# Mutating an antibody against ribosomal protein uS11

The target is small ribosomal subunit protein uS11 from Acinetobacter baumannii.

Target sequence (residues unprefixed): MAKDTRTRKKVTRTVSEGVAHIHASFNNTIVTITDRQGNALAWATSGGQGFRGSRKSTPFAAQVAAEVAGKAALDYGLKNLDVLVKGPGPGRESAVRALGAVGYKINSITDVTPIPHNGCRPPKKRRV

Starting antibody Fv (heavy chain H:, light chain L:, each numbered sequentially): VH: QVQLQESGPGLVKPSQTLSLTCSFSGFSDDDDDISFGWIRQPSGKGLEWLAYILSNGSIFYNPSLKSRLTISKDTSKNQVSLKITSVTAADTAVYFCARLQSSGFDYWGQGTLVTVSS VL: DIQMTQSTSSLSASVGDRVTITCRASQRVGKQLAWYQQKPGKAVKLLIYYTSKLQSGVPSRFSGSGSGTDYTLTISSLQQEDFATYFCQQGYKTSYTFGQGTKLEIK

In silico complex, binder last:
Amino acid sequence: MAKDTRTRKKVTRTVSEGVAHIHASFNNTIVTITDRQGNALAWATSGGQGFRGSRKSTPFAAQVAAEVAGKAALDYGLKNLDVLVKGPGPGRESAVRALGAVGYKINSITDVTPIPHNGCRPPKKRRV
Amino acid sequence: QVQLQESGPGLVKPSQTLSLTCSFSGFSDDDDDISFGWIRQPSGKGLEWLAYILSNGSIFYNPSLKSRLTISKDTSKNQVSLKITSVTAADTAVYFCARLQSSGFDYWGQGTLVTVSS
Amino acid sequence: DIQMTQSTSSLSASVGDRVTITCRASQRVGKQLAWYQQKPGKAVKLLIYYTSKLQSGVPSRFSGSGSGTDYTLTISSLQQEDFATYFCQQGYKTSYTFGQGTKLEIK
């Protein structure tokens, strides 16, 4: 199993293309940035940025999470992102916009939310 | 109340596989994004992060130990597990499981001592 | 791999003192910095997350600050129950590392 050293000699940065995985649940947004092989480079959640309770489920909290993850991933030389969005939560759009504002070129945005076999969006769980 | 409880073998012989289980309970309905990690502490030494698994299934390992570690989560049993292969005396430590938020580990178990000895 | 250095391994102080514990990272950690308290035989307790956010249930005498590579934990008026070992931890990107710890001892 030999390593390919040719690429390292000519490239001063390891990753220019990546994938942003945005999982937006009703309670939280998780932003994970990977290379094209799925190896994670950085991640953040809205809860982990000091937002708790109802505030962690806001579009602003999701924006902050995307900014944190996105800025951290710049250290790998990342410039272009394919974005995969999953879940119905309120932070989807805000997180995607934040990645653009950090400086990434967004190549595509794909909704990968699982669809129930009956073709309908899953029912929202009610409290009480 | 939130509880994390580690369970392990106590004593493991060198070259064997160490298996640890963490049972978690008492999280509220609002905690649907729960992630977990494992941290160890050799006697009289500092803390060493081993692995974590995010609520979305993503797994991360300490690079110096990556080839020997396997973390998994079974949400139907409320359990997180860690395996460490090919153990040596250097793996003797107290092992903690803890809930992970991106800023750190906010709830810890009491720890379980594992001794690697012939 | 990001090294976290707590330059002081042990501090002596008296009840009522203001105590400052420092932590330096080998590179920027984006304020993804936590502080923990450990007493012998006890589970580790989170005090501060995201550099300065106080964990629920932690007394307000604990505070955190810092940016870039330099971070501090401050205890404004030391209490008897605060004698413990304190660890910093960076949570930047995907790999986490802890400082070596600073033991706070009674003078």
């Amino acid at each position: 199993m030999a390593k390919d050293t040719r690429t390292r000699k000519k490239v001063t940065r390891t990753v220019s293309e990546g994938v942003a995985h945005i999982h937006a649940s009703f309670n939280n947004t998780i932003v994970t940035i990977t290379d094209r092989q799925g190896n994670a480079l950085a991640w953040a959640t809205s809860g982990g940025q000091g937002f708790r309770g109802s505030r962690k489920s806001t579009p602003f909290a999701a924006q902050v999470a995307a900014e944190v993850a996105g800025k951290a991933a710049l250290d790998y030389g990342l410039k272009n992102l394919d974005v995969l969005v999953k879940g119905p939560g309120p932070g989807r759009e805000s997180a995607v916009r934040a990645l653009g504002a950090v400086g990434y070129k967004i190549n595509s945005i794909t909704d990968v939310t699982p669809i129930p076999h009956n073709g309908c969006r899953p029912p929202k769980k009610r409290r009480v | 109340q939130v509880q994390l409880q580690e369970s392990g073998p106590g004593l493991v012989k060198p070259s064997q596989t160490l298996s640890l289980t963490c049972s978690f309970s008492g999280f509220s309905d609002d905690d649907d994004d729960i992630s977990f990690g494992w941290i160890r502490q050799p006697s009289g030494k500092g803390l060493e992060w081993l692995a974590y698994i995010l609520s979305n299934g993503s797994i991360f390992y300490n690079p110096s130990l990556k080839s020997r570690l396997t973390i998994s989560k079974d949400t139907s049993k409320n359990q997180v597990s860690l395996k460490i292969t090919s153990v040596t005396a250097a793996d003797t430590a107290v092992y903690f499981c803890a809930r992970l938020q991106s800023s750190g580990f906010d709830y810890w178990g009491q720890g379980t001592l594992v001794t690697v000895s012939s | 791999d990001i090294q976290m250095t707590q330059s002081t391994s042990s501090l002596s102080a008296s009840v009522g003192d203001r105590v400052t514990i420092t932590c330096r990272a080998s590179q920027r950690v984006g304020k993804q910095l936590a502080w923990y308290q450990q007493k012998p035989g006890k589970a580790v307790k989170l005090l501060i997350y995201y550099t300065s956010k106080l964990q629920s249930g932690v007394p307000s005498r604990f505070s955190g600050s810092g940016s870039g590579t330099d971070y501090t934990l401050t205890i404004s008026s030391l209490q008897q129950e605060d004698f413990a070992t304190y660890f910093c931890q960076q949570g930047y990107k995907t790999s986490y590392t802890f400082g070596q710890g600073t033991k706070l001892e009674i003078k």

All structures and binding outcomes here are computed rather than measured.

## H:D30E, H:D32S and H:S102W

H:D30 forms a salt bridge with R127, H:D32 rests against N27, and H:S102 hydrogen-bonds to Q49 and the G48 backbone. The predicted effect is negative. The mutant cannot be placed reliably; tryptophan may be too bulky, but the mutations are not separated.

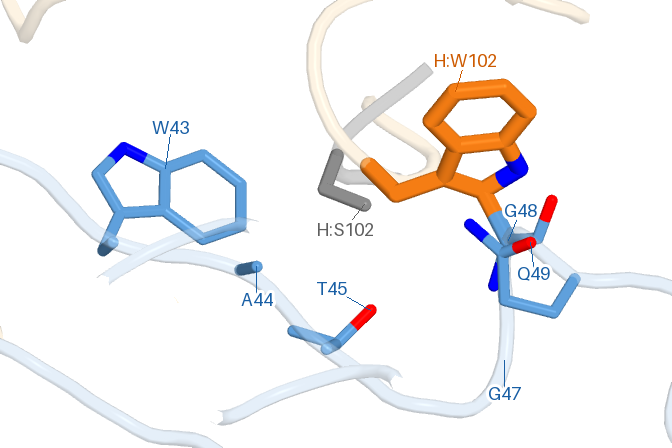
H:S102W near W43, G48 and Q49, with the old side chain gray, the new orange and target residues blue. Dashes in these pictures mark polar contacts in a single prediction; the text follows the consensus of the predictions, so the two can differ.

## H:S102T, L:K53R and L:K93R

H:S102 bonds to G48 and Q49, L:K53 grazes G50, and L:K93 pairs with D75 while touching A72 and Y76. These mutations are predicted to diminish binding. Though conservative, they leave no dependable pose to explain why.

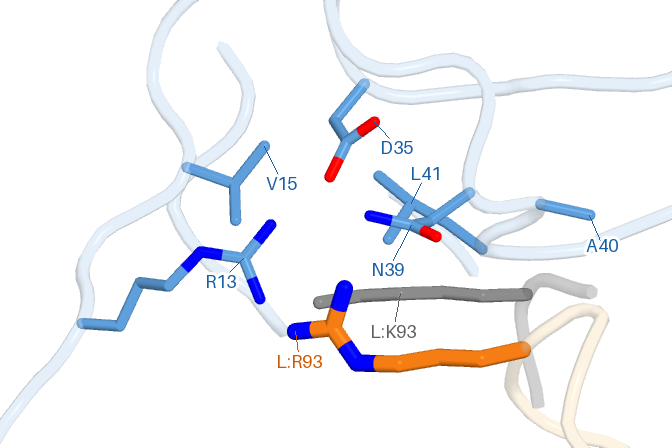
L:K93R near D35, N39 and L41, with the old binder overlaid on the new pose.

## H:F60L, H:S102T and L:Y92M

The same serine changes alongside two aromatics: H:F60 lies against A40 and W43, and L:Y92 touches A72 and hydrogen-bonds to D75. The predicted effect is negative. The pose is uncertain, though losing the tyrosine hydroxyl could contribute.

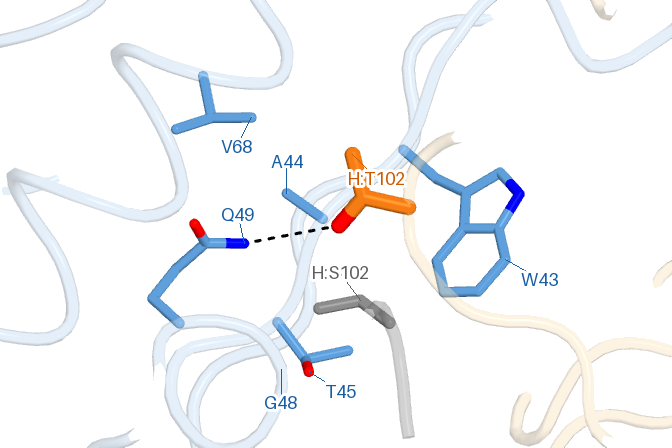
H:S102T near W43, T45 and Q49.

## H:D33L and L:T94N

H:D33, in CDR-H1, hydrogen-bonds to N28; L:T94, in CDR-L3, touches L41. The pair is predicted to boost binding, and this mutant becomes the incumbent. Leucine spreads across H23, S25, N28, T29 and I30, while asparagine bonds to the L41 backbone. Broader coverage of the target's sheet, the new bond, or both may help.

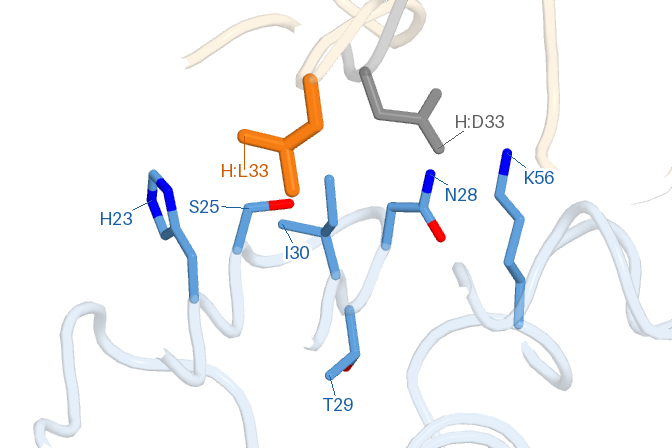
H:D33L near H23, S25, N28 and I30.

## H:S35N, H:Q101F and H:S102T

H:S35 skims W43. In CDR-H3, H:Q101 bonds to T45, and H:S102 now bonds to T45 and Q49 while nestling against W43 and A44. The mutations are predicted to diminish binding sharply. No trustworthy pose emerges, but three larger side chains might crowd this strand.

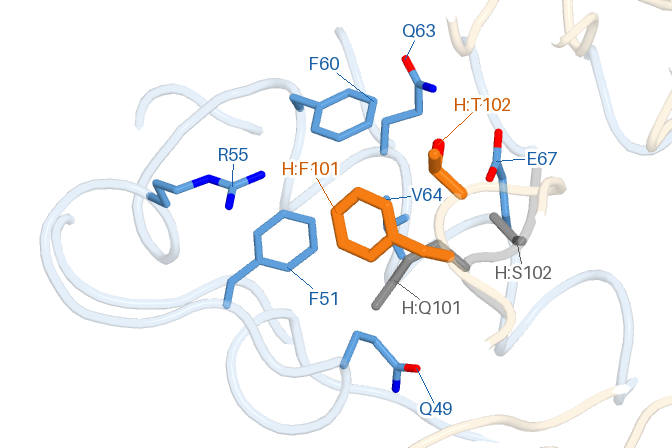
H:S102T and H:Q101F near target Q49, F51 and F60, with the old binder overlaid on the new pose.

## H:F60L, H:Q101L and H:S102T

H:F60 contacts A40 and W43, while H:Q101 and H:S102 both bond to T45. Predicted binding is about unchanged, and the incumbent stays. H:L60 makes no stable contact, H:L101 meets G47 and G48, and H:T102 keeps the T45 bonds. Threonine thus seems tolerable here, perhaps because it retains a hydroxyl.

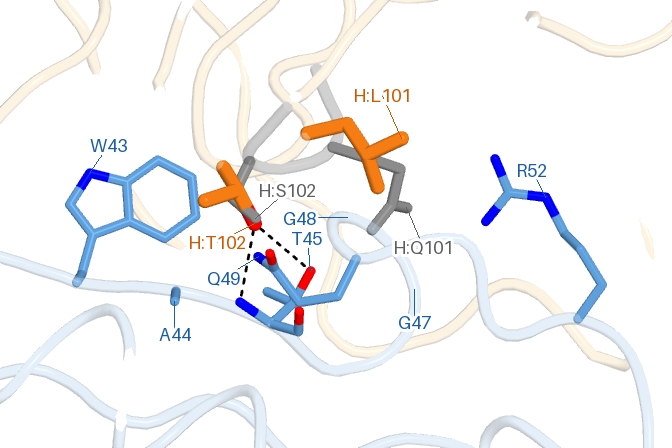
H:S102T and H:Q101L near A44, T45, G47 and G48.

## H:L33D, H:Q101L and L:N94T

H:L33 covers the patch around I30, H:Q101 bonds to T45, and L:N94 bonds to the L41 backbone. The predicted effect is roughly neutral, so nothing is kept. Aspartate returns to N28, leucine touches G48, and threonine meets A40 and L41. New salt bridges, H:D31 to R52 and H:D32 to K56, may offset lost packing.

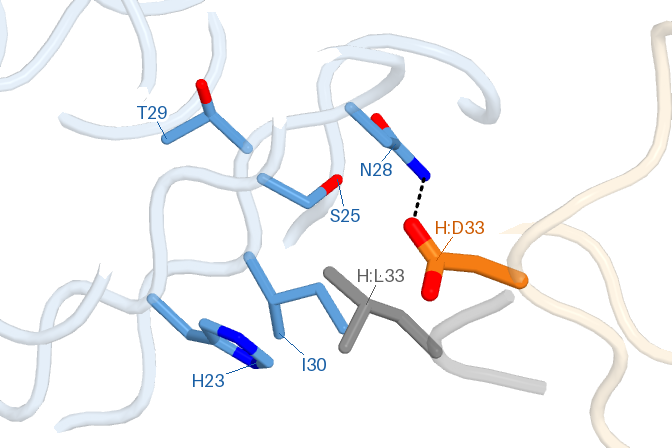
H:L33D near H23, N28 and I30.

## H:D30Q, H:Y52R and H:N56Y

H:D30 and H:N56 only brush N27 and T32, respectively, whereas H:Y52 both leans on and hydrogen-bonds to W43. The predicted effect is strongly negative. Without a reliable pose, one can only suspect the exchange of an aromatic ring for a charge beside W43.

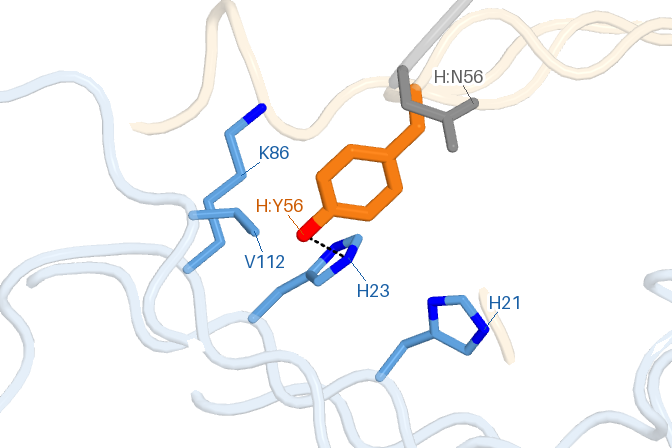
H:N56Y near H21, H23 and K86, with the old binder overlaid on the new pose.

## H:L33Q and L:N94Y

H:L33 lies over H23, I30 and their neighbours, and L:N94 holds the L41 backbone. This pair is predicted to diminish binding greatly. The placement is unresolved: glutamine may suit the patch poorly, or tyrosine may be too large beside L41.

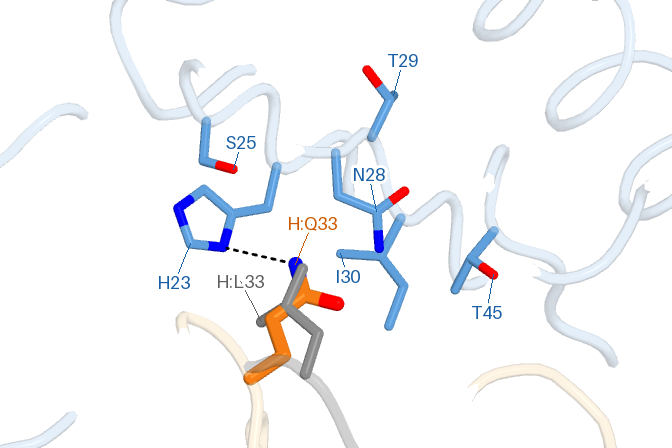
H:L33Q near H23, S25 and I30.

## H:L33D, H:S58I and H:F60S

H:L33 covers the I30 patch. In CDR-H2, H:S58 scarcely reaches T32 and A40, and H:F60 contacts A40 and W43. The predicted effect is strongly positive, making this the incumbent.

H:I58 sits against H21, T32, T34 and A40. H:D33 bonds to N28 and touches I30, while H:S60 has no lasting contact. Burying isoleucine against the sheet plausibly outweighs the contacts surrendered, although its contribution is not isolated.

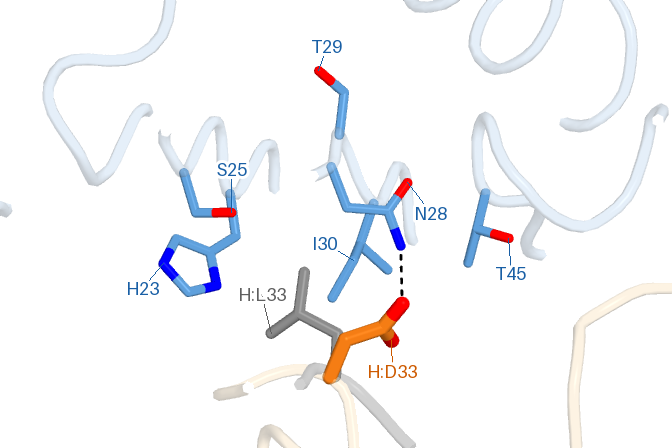
H:L33D near S25, N28 and I30.

## H:I58S, L:K31L and L:N94T

H:I58 covers the T32 patch, and L:K31 has no regular partner. L:N94 now bonds to Y76 and the backbones of A40 and L41. The combination is predicted to diminish binding severely. The pose shifts: H:S58 merely grazes G38, L:T94 skims A40 and Y76, and L:L31 remains unengaged. Weakening two neighbouring anchors probably lets the antibody slip.

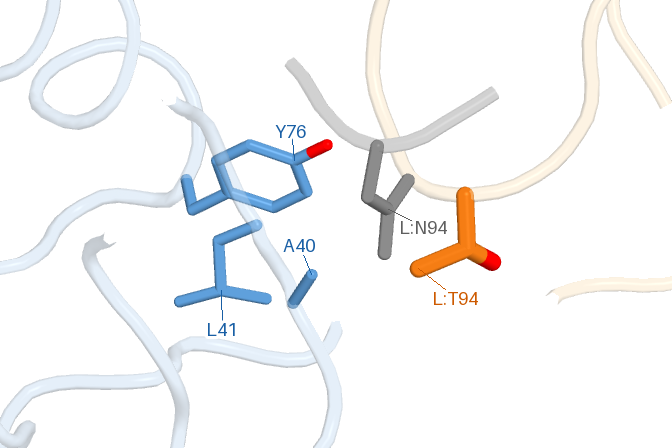
L:N94T near A40, L41 and Y76.

## H:S35N and H:S102T

H:S35 has no stable target contact; H:S102 touches W43 and A44 and bonds to the T45 backbone. The predicted effect is large and negative. Threonine keeps A44 and that bond but loses W43, asparagine brushes I30, W43 and T45, and H:S103 loses its bond to G48. Since H:S102T appeared in a neutral mutant, crowding by H:N35 is a reasonable but unproven explanation.

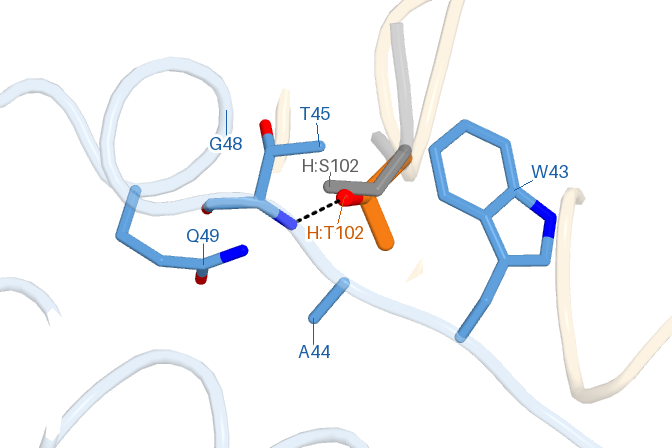
H:S102T near W43, A44 and T45.

## H:D33L, H:I34L and H:I59T

H:D33 bonds to N28 and touches I30, H:I34 has no steady partner on the target, and H:I59 grazes A40. Together the mutations are predicted to boost binding, and all enter the incumbent. H:L33 covers H23, S25, N28 and I30, while bonds from H:D32 to S25 and H:Q101 to T45 return. The other mutated residues gain no contacts, which points toward H:L33 without excluding indirect effects.

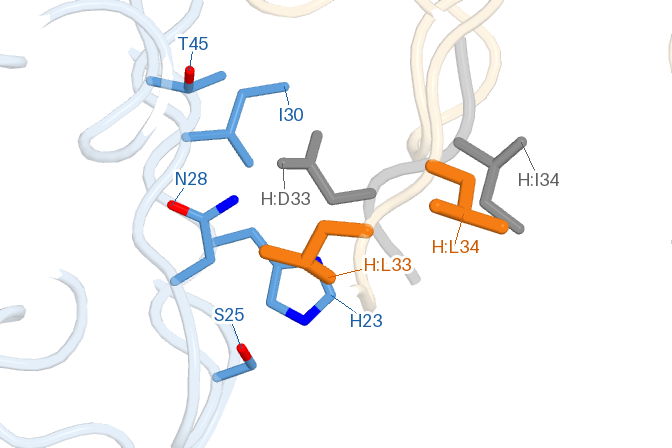
H:D33L and H:I34L near H23, S25, N28 and I30.

## H:L33D, H:Q101L and L:N94T

H:L33 again covers the I30 patch, H:Q101 bonds to T45, and L:N94 bonds to the A40 backbone. On this incumbent, the predicted effect is negative. Aspartate contacts only N28, leucine meets G48, and threonine touches A40 and L41 without the bond. H:I58 also loses H21 and A40, which may explain why the same mutations were neutral before that isoleucine arrived.

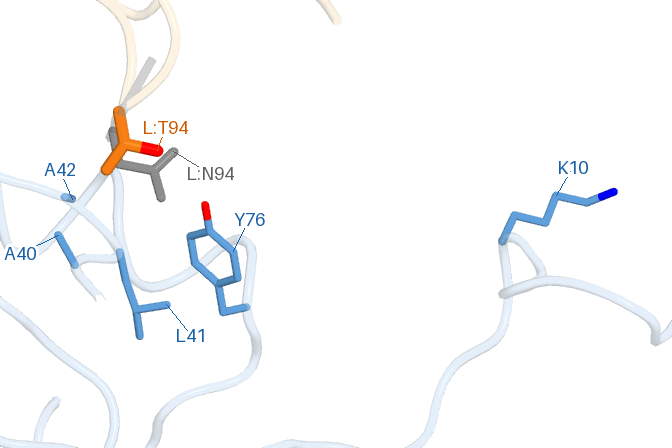
L:N94T near A40, L41, A42 and Y76.

## H:D32N, H:L100F and L:Y96R

H:D32 bonds to S25, while H:L100 presses against W43 and L:Y96 hydrogen-bonds to it. These changes are predicted to diminish binding markedly. H:F100 and L:R96 still touch W43, but the pose moves, H:N32 only skims H23, and H:I58 loses H21 and T32. Extra bulk around W43 may displace the antibody from the sheet.

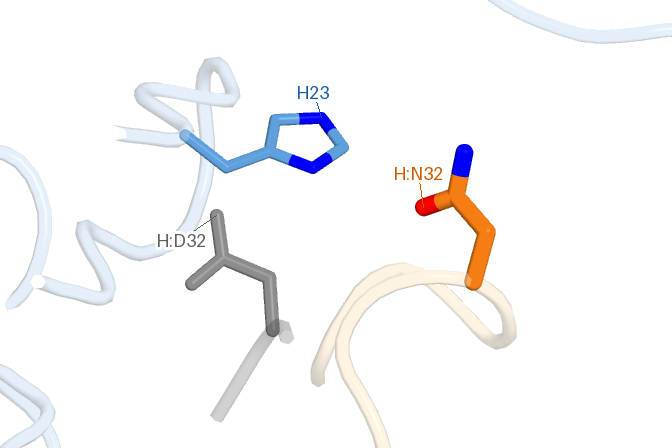
H:D32N near H23, with the old binder overlaid on the new pose.

## The final design

The best design is the incumbent carrying H:D33L, H:I34L, H:S58I, H:I59T, H:F60S and L:T94N. Its predicted binding is far better than the starting antibody's, and its interface is modelled with confidence.

Final sequence: VH: QVQLQESGPGLVKPSQTLSLTCSFSGFSDDDDLLSFGWIRQPSGKGLEWLAYILSNGITSYNPSLKSRLTISKDTSKNQVSLKITSVTAADTAVYFCARLQSSGFDYWGQGTLVTVSS VL: DIQMTQSTSSLSASVGDRVTITCRASQRVGKQLAWYQQKPGKAVKLLIYYTSKLQSGVPSRFSGSGSGTDYTLTISSLQQEDFATYFCQQGYKNSYTFGQGTKLEIK

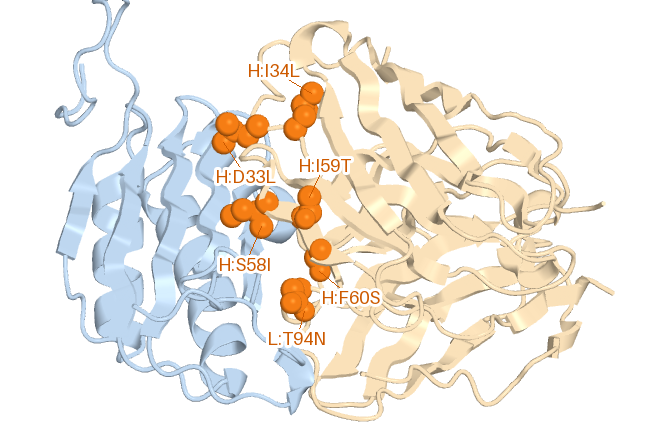
The final complex, with the target pale blue, the binder pale orange and side chains that differ from the start as orange spheres.

## What this target wants

The predictions favor aliphatic side chains on the target's sheet: isoleucine at H:58 against H21, T32 and A40, and leucine at H:33 against H23 and I30, although aspartate is workable there. W43 is surrounded by H:Y52, H:L54, H:L100 and L:Y96, while an aromatic ring at H:60 appears dispensable.

Around this packing, they favor compact hydrogen-bonding residues that reach the target's backbone: asparagine at L:94 for A40, and serines at H:102 and H:103 for T45 and G48. Complementary charges sit alongside, L:K93 with D75 and H:D31 with K56, and L:Y92 also bonds to D75.

The predictions disfavor mutants with arginine beside W43 at H:52 or L:96, asparagine at H:35, or large aromatics at H:100 through H:102 or L:94. Every mutant combines changes, so these preferences are inferences, and they can depend on the surrounding sequence.